The surface this binder covers is the aromatic face of a small β-barrel, a CSD domain-containing protein from Kutzneria. In cold-shock domains, this kind of face typically binds single-stranded nucleic acid. Nothing here has been tested at the bench: structures and outcomes alike are computed predictions, and whether any design really binds is unknown.

Target sequence: MAEGTVTWWHGGKGYGFVCPDGGGPDLTVYFTQLRDGLTKLVQGDRVSYELVTTSKGPLVVNVRTAVDHERK

Starting binder, 84 residues: SDEEEFLRHLGSPEKARTFLIHMYLIFGGEISPEEFAKELVKILGKSFAVALAAILAKEYGDISDEEELIKVLAKVTDEVLKEQ

This is the structural model for those sequences.
């Protein structure tokens, strides 16, 4: 599980970019990977996501709002 | 209102290639470059798709014919995927 900040989002077309907390180039996010009822992101949003390593590079899946839920 | 931001993210051939690869992977990575190009034009819209093609294919002018745009993007996609 990784976290990052949305650097740009096009609401009408349903894609944008996330800057990973760990560094590296921006990752492309498409609306089909948004979870928990999310339909769009907003620049500056904090998100959590999973990276799937593929032979052609990392793939971002299961994007959620990075709401810190430290339940006891 | 963020068209200029989109172009800033695609301001170099390297960034444009990265975007193309990411979108291809998002679509499952098993479709043909031609089918991928058709879907990409639908998603980006004609003007953004033309801008992407111009950056990747170097100096294509206005491409008013959607069928030609799809062919250009399909060719570029095939080339990018071969370079992996």
């Amino acid at each position: 599980m990784a976290e990052g900040t949305v650097t740009w989002w096009h609401g009408g077309k349903g894609y944008g970019f996330v800057c990973p907390d760990g560094g590296g180039p921006d990752l492309t996010v498409y609306f089909t990977q948004l979870r928990d009822g999310l339909t769009k992101l907003v620049q500056g949003d904090r998100v959590s996501y999973e990276l799937v390593t593929t032979s052609k590079g990392p793939l971002v899946v299961n994007v959620r709002t990075a709401v810190d839920h430290e339940r006891k | 209102s963020d068209e200029e931001e989109f172009l800033r993210h695609l301001g170099s051939p390297e960034k444009a290639r990265t975007f193309l690869i990411h979108m291809y992977l998002i679509f499952g990575g098993e479709i043909s470059p031609e089918e991928f190009a058709k879907e990409l034009v639908k998603i980006l819209g004609k003007s953004f798709a033309v801008a992407l093609a111009a950056i990747l294919a170097k100096e294509y002018g206005d491409i008013s014919d959607e069928e030609e745009l799809i062919k250009v993007l399909a060719k570029v996609t095939d080339e990018v995927l071969k370079e992996q």

The target's strands offer Trp8, Tyr15, Phe17 and Tyr30, with Leu27, Thr28 and Leu59 among them. Around these lie more polar residues: His10, Lys13, Asp26 and Lys56. The starting binder answers mostly with helix 2, where Phe19, His22, Met23, Leu25, Ile26 and Phe27 all touch the target. Helix 1 adds Glu5, Phe6 and His9, helix 3 adds Ile43 and Leu44, and helix 4 adds Phe48. Each step below mutates the best design so far.

Step 1: p.Glu5Asp

Does the p.Glu5Asp variant lose or gain affinity relative to the best design so far, here the starting binder?

Prediction: Neither gain nor loss; the starting binder stays the best. Glu5, on helix 1, packs against the target's Trp8, and Asp5 does the same. The mutation shortens the side chain but keeps its negative charge, which may be why little changes.

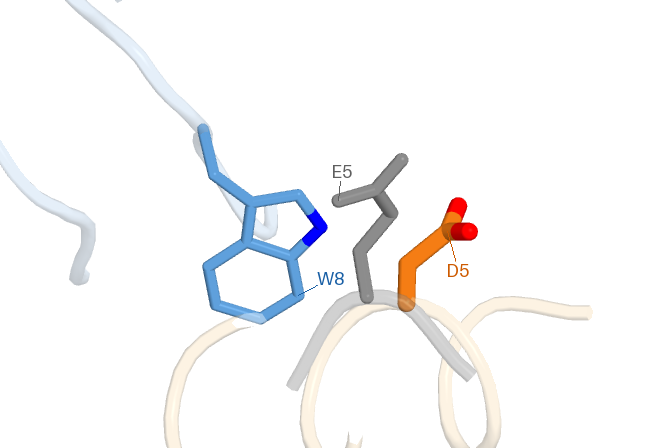
The p.Glu5Asp mutation beside the target's Trp8, with the old side chain gray, the new one orange and the target blue. Each close-up shows one of several predicted models, with close polar atoms joined by dashes; only those that persist from model to model count as bonds in the text.

Step 2: p.Leu44Tyr

Rank p.Leu44Tyr against the best design so far: which binds the target more strongly?

Prediction: The reference binds far more strongly, and it is kept. Leu44, on helix 3, packs on the target's Tyr15, while its backbone hydrogen-bonds to the target's Lys13. The variant has no reliable predicted pose, so its own contacts can't be read. Tyrosine is larger and more polar than leucine, and may simply not fit here.

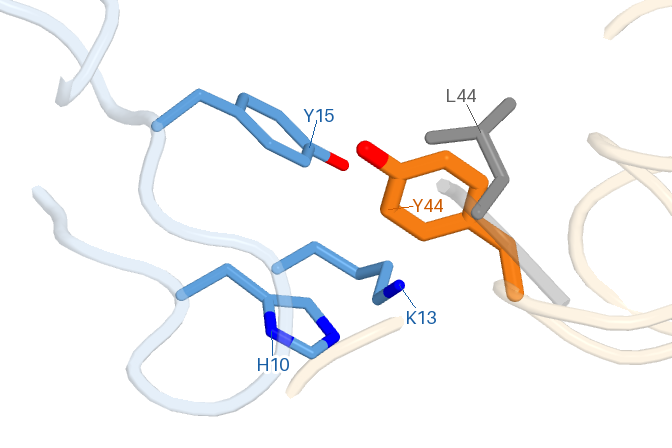
The p.Leu44Tyr mutation near the target's His10, Lys13 and Tyr15.

Step 3: p.Phe48His

Should p.Phe48His be prioritized when choosing which binders to make?

Prediction: Yes, prioritize it; predicted binding rises, and this becomes the best design so far. Phe48, on helix 4, lies against the target's His10 and Lys13. His48 keeps only the Lys13 contact, while the binder's Leu10 now reaches the target's Phe17. A polar ring probably suits this polar patch better than a greasy one.

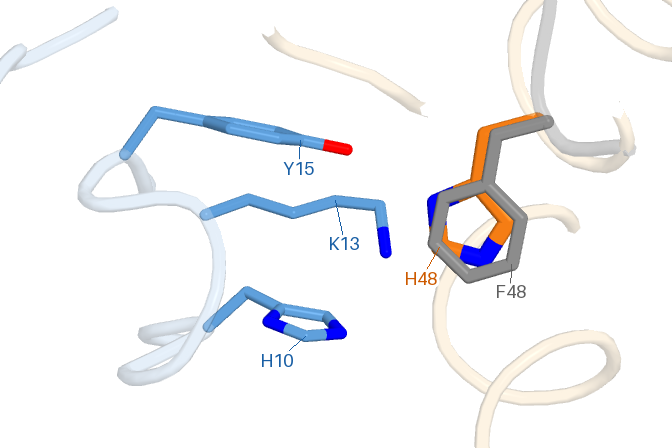
The p.Phe48His mutation near the target's His10, Lys13 and Tyr15.

Step 4: p.His9Gln, p.Lys15Arg and p.Ile21Leu

Is the version carrying p.His9Gln, p.Lys15Arg and p.Ile21Leu a better binder than the best design so far?

Prediction: No, it's a poorer binder, and it is set aside. Yet the contacts look sound. Gln9 still packs on the target's Trp8 and Phe17, as His9 does. Arg15 gains a salt bridge to the target's Asp26, and Leu21 settles on the target's Lys56, where Ile21 has only a slight touch. Ile43 also gains contact with Tyr15 of the target. These contacts don't explain the loss, and the trio can't be untangled.

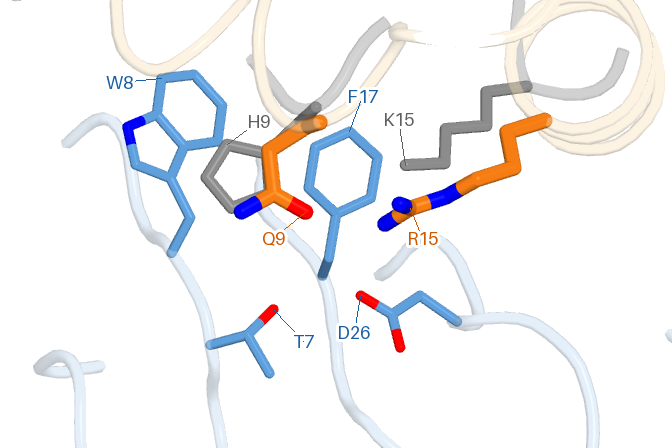
The p.His9Gln and p.Lys15Arg mutations near the target's Thr7, Trp8, Phe17 and Asp26.

Step 5: p.Asp2Phe

Does p.Asp2Phe cost anything in binding to the target?

Prediction: Yes, some predicted binding is lost, so the best design so far stands. Asp2, near the start of helix 1, hydrogen-bonds to the target's His10. Phe2 only packs against that histidine, and the binder's Ile26 loses its contact with the target's Leu59. Trading a charged, hydrogen-bonding group for a greasy ring is the likely cost.

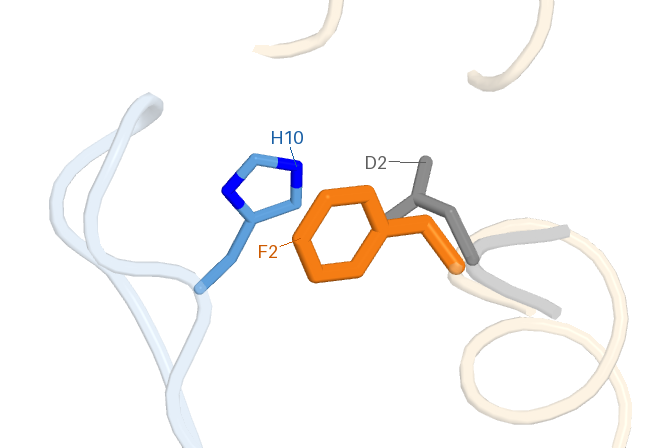
The p.Asp2Phe mutation beside the target's His10.

Step 6: p.His9Gln and p.Phe27Leu

Suppose someone swaps in p.His9Gln and p.Phe27Leu together. Is that an upgrade for binding?

Prediction: No, it's more of a wash, and the best design so far is unchanged. Gln9 keeps both of His9's contacts, with the target's Trp8 and Phe17. On helix 2, Leu27 no longer holds the target's Tyr30 as Phe27 does, and Met23 and Ile26 lose their contacts with the target's Thr28 and Leu59, respectively. Such losses might be expected to lower the predicted binding, so the contacts alone don't account for the tie.

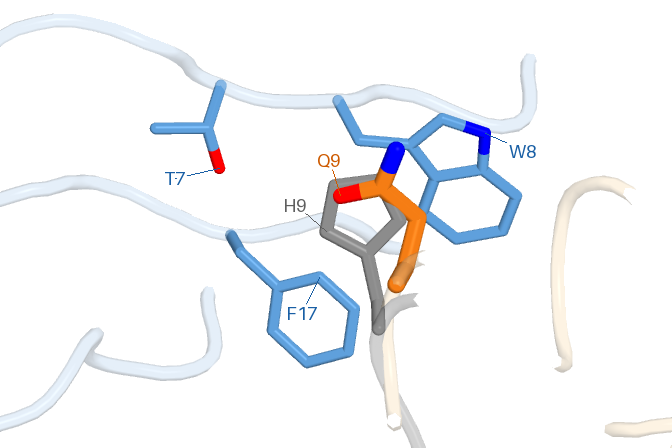
The p.His9Gln mutation near the target's Thr7, Trp8 and Phe17.

Step 7: p.Phe19Tyr and p.Ile26Ser

Does the variant with p.Phe19Tyr and p.Ile26Ser lose or gain affinity relative to the best design so far?

Prediction: It loses affinity, by a large margin, and is not carried forward. Both residues are on helix 2. Phe19 packs on the target's Tyr15, Phe17 and Thr28; Ile26 packs on its Tyr30, Gln33 and Leu59. The variant's pose is too uncertain to read. Both mutations bring a hydroxyl into largely greasy contacts, a plausible cause, though their shares can't be separated.

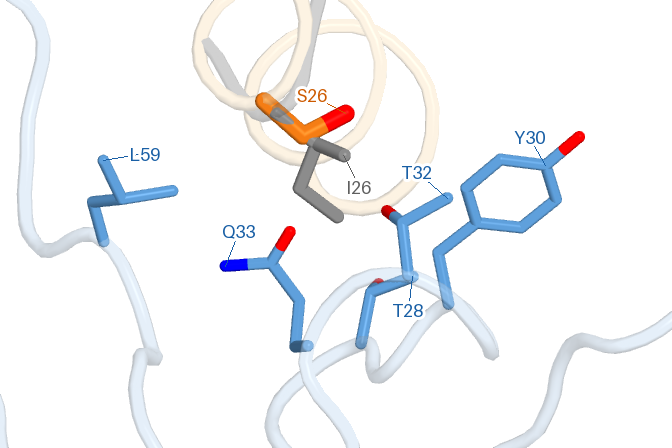
The p.Ile26Ser variant laid onto the earlier design's pose, near the target's Thr28, Tyr30, Thr32, Gln33 and Leu59.

Step 8: p.Phe19Tyr, p.Ile21Leu and p.Leu44Ile

Rank the combination of p.Phe19Tyr, p.Ile21Leu and p.Leu44Ile against the best design so far: which binds more strongly?

Prediction: The reference, by a wide margin, and it remains the best. Phe19 sits among the target's Tyr15, Phe17 and Thr28, and Leu44 packs on Tyr15 too, whereas Ile21 only grazes the target's Lys56. No trustworthy pose emerges for the variant. The two busier positions are the likelier source of trouble, but this trio doesn't prove it.

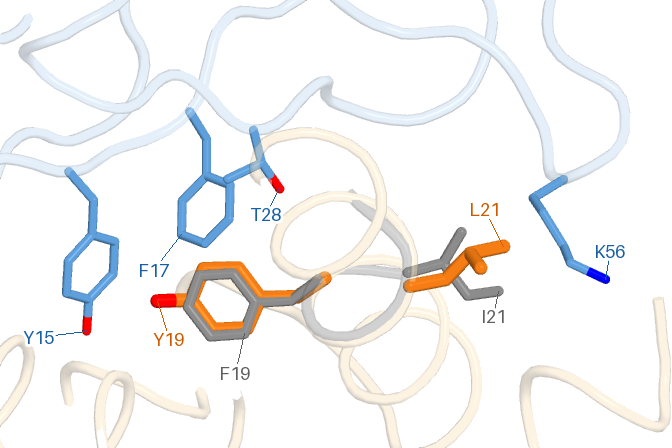
The p.Phe19Tyr and p.Ile21Leu variant laid onto the earlier design's pose, near the target's Tyr15, Phe17, Thr28 and Lys56.

Step 9: p.Glu5Phe, p.Leu10Ala and p.Phe19Leu

Should the trio p.Glu5Phe, p.Leu10Ala and p.Phe19Leu be prioritized?

Prediction: No, deprioritize it; predicted binding falls sharply, and the best design so far stays. Glu5 packs on and hydrogen-bonds to the target's Trp8, Leu10 packs on its Phe17, and Phe19 covers its Tyr15, Phe17 and Thr28. The variant's placement is unreliable. One mutation removes a charge and two shrink greasy side chains; any of these could hurt.

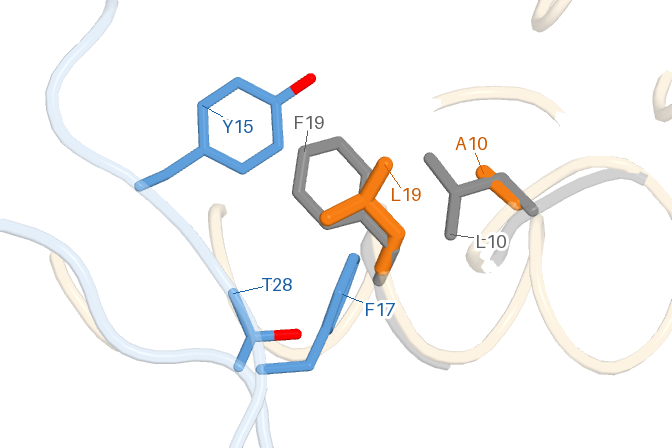
The p.Phe19Leu and p.Leu10Ala variant laid onto the earlier design's pose, near the target's Tyr15, Phe17 and Thr28.

Step 10: p.His9Met and p.Leu10Phe

Is the version with p.His9Met and p.Leu10Phe a better binder than the best design so far?

Prediction: No, it's a poorer binder, and it is dropped. Met9 still packs on the target's Trp8 and Phe17, and Phe10 on Phe17. Elsewhere, His22 gains a hydrogen bond to the backbone of the target's Pro58 and Ile43 gains Tyr15, but Phe6 loses Trp8, Leu25 loses Gly57 and Ile26 loses Leu59. The bulkier Phe10 may disturb its neighbors, though the pair leaves this open.

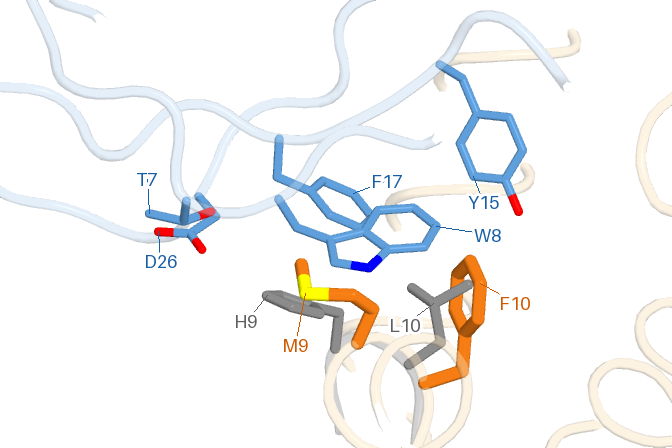
The p.His9Met and p.Leu10Phe mutations near the target's Thr7, Trp8, Tyr15, Phe17 and Asp26.

Step 11: p.His9Val and p.Ile21Tyr

Do p.His9Val and p.Ile21Tyr together cost anything in binding?

Prediction: Yes, a great deal of predicted binding is lost, and the best design so far holds. His9 packs on the target's Trp8 and Phe17; Ile21 lightly meets its Lys56. With no dependable pose, the new contacts are unknown. Valine is smaller and less polar than histidine, and tyrosine bulkier than isoleucine, so either could be at fault.

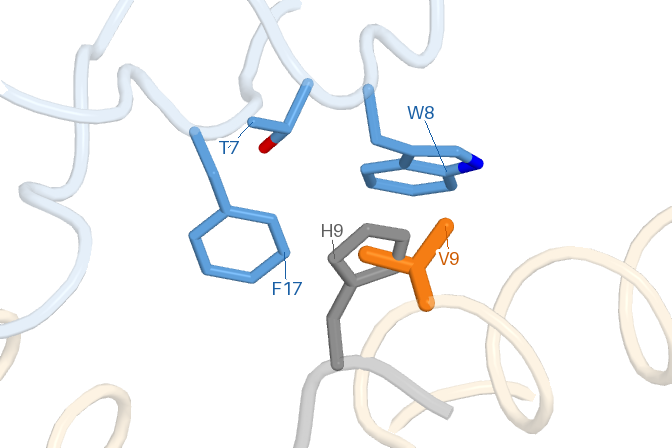
The p.His9Val mutation near the target's Thr7, Trp8 and Phe17.

Step 12: p.Thr18Asn and p.Ile21Leu

Suppose someone swaps in p.Thr18Asn and p.Ile21Leu. Is that an upgrade for binding?

Prediction: Yes, an upgrade, and the pair becomes the best design so far. Both positions are on helix 2, at the edge of the interface. Thr18 brushes the target's Asp26, while Asn18 brushes its Pro25 and Thr28. Leu21 touches Lys56 as lightly as Ile21 does. Such small changes don't explain the gain, and the credit can't be divided.

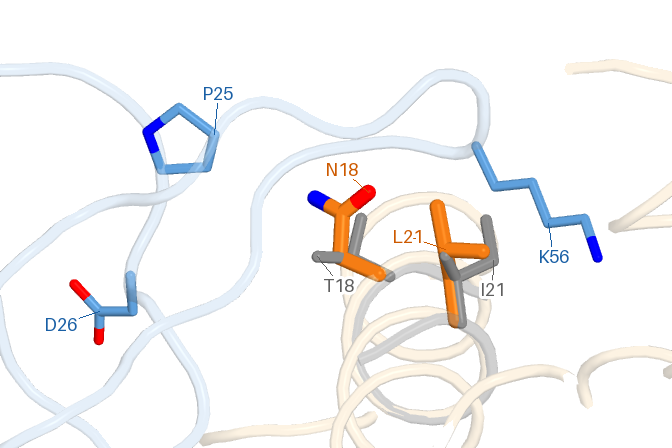
The p.Thr18Asn and p.Ile21Leu mutations near the target's Pro25, Asp26 and Lys56.

Step 13: p.Leu10Glu and p.Gln84Asn

Does the variant with p.Leu10Glu and p.Gln84Asn lose or gain affinity relative to the best design so far?

Prediction: It loses affinity, heavily, and is not kept. On paper the contacts survive: Glu10 still packs on the target's Phe17, as Leu10 does, and Asn84, at the binder's tail, still packs on Lys56. A negative charge against a greasy ring is a likely problem, but the second mutation may contribute.

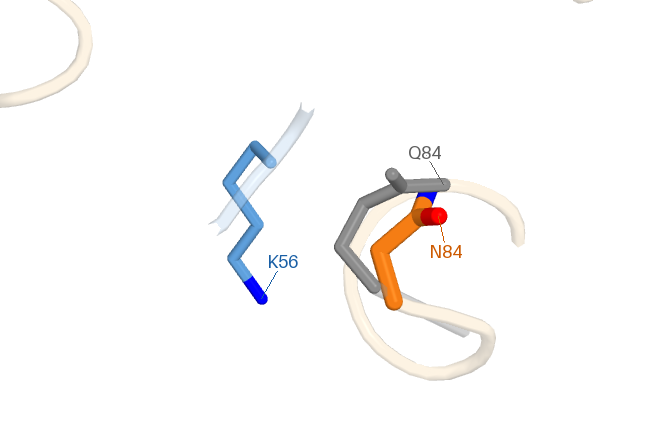
The p.Gln84Asn mutation beside the target's Lys56.

Step 14: p.His22Gln

Rank p.His22Gln against the best design so far: which binds the target more strongly?

Prediction: Neither; they look equivalent, and the best design so far stays. His22, in helix 2, packs on the target's Leu27 and Thr28 and hydrogen-bonds to Thr28, both to its backbone and to its side chain. Gln22 keeps both hydrogen bonds but loses Leu27. Elsewhere, Asp2 gains a salt bridge to the target's Lys13, and His48 a hydrogen bond to Tyr15. Glutamine is also polar, which probably lets it stand in.

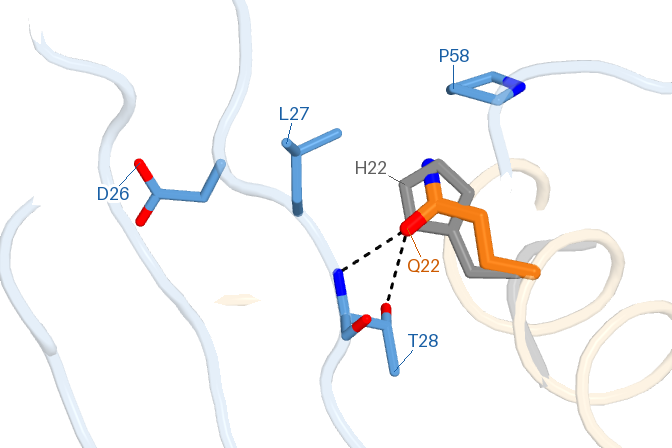
The p.His22Gln mutation near the target's Asp26, Leu27, Thr28 and Pro58.

Step 15: p.Glu5Ala, p.Leu25Phe and p.Leu44Phe

Should the trio p.Glu5Ala, p.Leu25Phe and p.Leu44Phe be prioritized?

Prediction: No, deprioritize it; predicted binding drops steeply, and the reference is retained. Glu5 packs on the target's Trp8, Leu25 on its Lys56 and Gly57, and Leu44 on its Tyr15. The variant has no pose worth interpreting. Two leucines become bulkier and a charge disappears, so crowding is one possible reason among several.

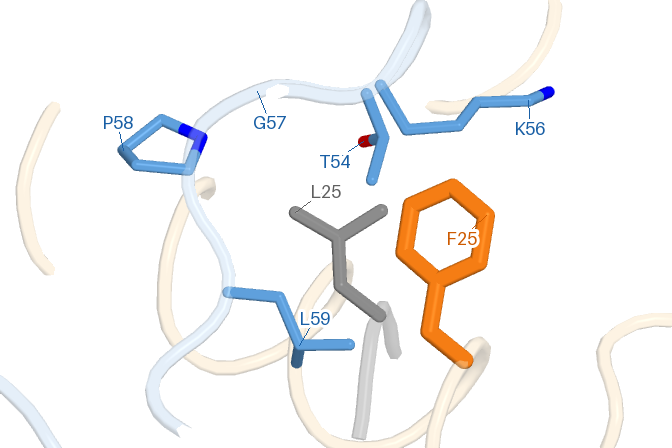
The p.Leu25Phe mutation near the target's Thr54, Lys56, Gly57, Pro58 and Leu59.

Step 16: p.Gly29Ser

Is the p.Gly29Ser version a better binder than the best design so far?

Prediction: No, it's a poorer binder, and it is not adopted. Gly29 lies in the loop after helix 2 and has no steady contact with the target; neither does Ser29. The interface therefore doesn't explain the loss. Glycine is the smallest and most flexible residue, and the loop may depend on that.

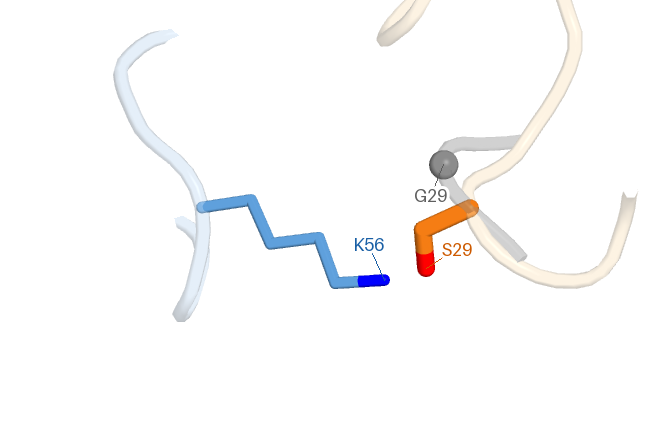
The p.Gly29Ser mutation, with the target's Lys56 drawn.

Step 17: p.Leu7Ala, p.His9Gln and p.Glu34Lys

Does the trio p.Leu7Ala, p.His9Gln and p.Glu34Lys cost anything in binding?

Prediction: No, it gains predicted binding and becomes the best design so far. Positions 7 and 34 have no steady target contact before or after. Gln9 keeps the target's Trp8 but gives up Phe17, which Leu10 also loses. In return, Ile43 packs on the target's Tyr15 and His48 hydrogen-bonds to it. The extra hold on Tyr15 may help, but no single mutation earns the credit.

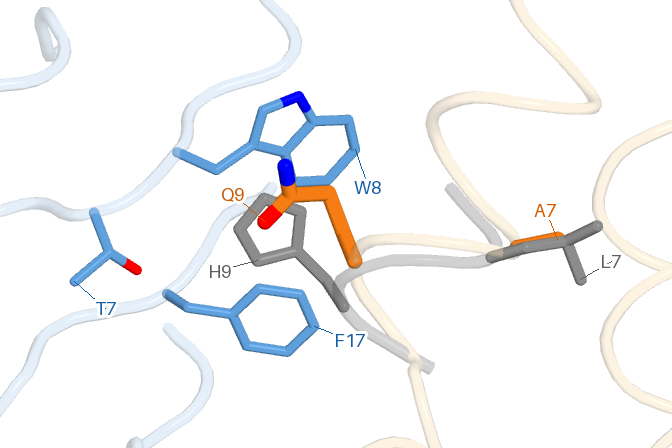
The p.His9Gln and p.Leu7Ala mutations near the target's Thr7, Trp8 and Phe17.

Step 18: p.Phe19Leu and p.Gln84Arg

Suppose someone swaps in p.Phe19Leu and p.Gln84Arg. Is that an upgrade for binding?

Prediction: No, a severe downgrade, so the best design so far is unchanged. Phe19 packs on the target's Tyr15, Phe17 and Thr28, while Gln84 just reaches its Lys56 and Gly57. The variant's pose can't be trusted. Leucine lacks phenylalanine's aromatic ring, and arginine puts a positive charge near a lysine; either may matter.

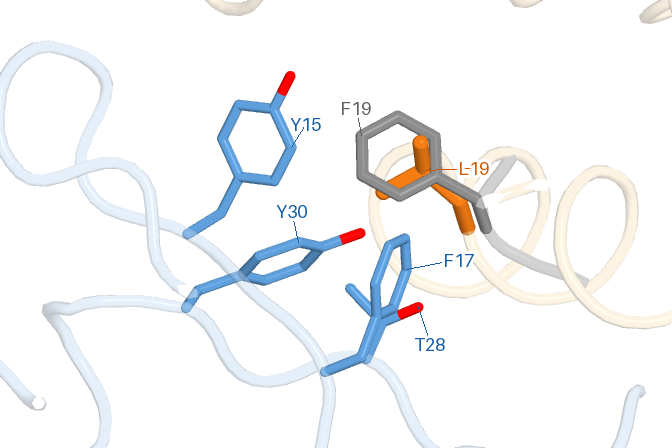
The p.Phe19Leu mutation near the target's Tyr15, Phe17, Thr28 and Tyr30.

The best design overall

The design from step 17 finishes first and is predicted to bind far better than the starting binder. It carries p.Leu7Ala, p.His9Gln, p.Thr18Asn, p.Ile21Leu, p.Glu34Lys and p.Phe48His.

Final binder: SDEEEFARQLGSPEKARNFLLHMYLIFGGEISPKEFAKELVKILGKSHAVALAAILAKEYGDISDEEELIKVLAKVTDEVLKEQ

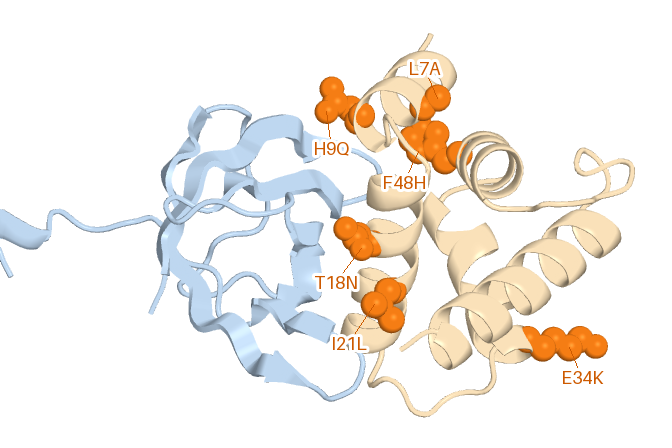
The whole final complex, with the target pale blue, the binder pale orange and the side chains that differ from the start shown as orange spheres.

What this target wants from a binder

The predictions favor a greasy core on the target's aromatic strands. Phe19 is best left alone: tyrosine and leucine each accompany large predicted losses twice, though always with other mutations. Leu44 also looks demanding. Tyrosine alone fares badly there, and isoleucine and phenylalanine do so in company. Leu10 fares poorly as alanine, phenylalanine or glutamate, again never alone.

Toward the target's His10 and Lys13, the predictions favor polar or charged side chains: histidine beats phenylalanine at position 48, and aspartate beats phenylalanine at position 2. Facing Trp8, position 5 accepts either acid. Facing Thr28, position 22 accepts histidine or glutamine.

Position 9 tolerates glutamine in some combinations, while methionine and valine appear only in losing ones. Position 21 shows no clear winner between isoleucine and leucine, since leucine's results depend on its partners. Gly29 is worth keeping, even though it has no steady contact with the target.

The predictions advise against greasy rings on the polar patch, and against polar or resized replacements in the core. Where mutations were combined, testing them singly would show which one matters.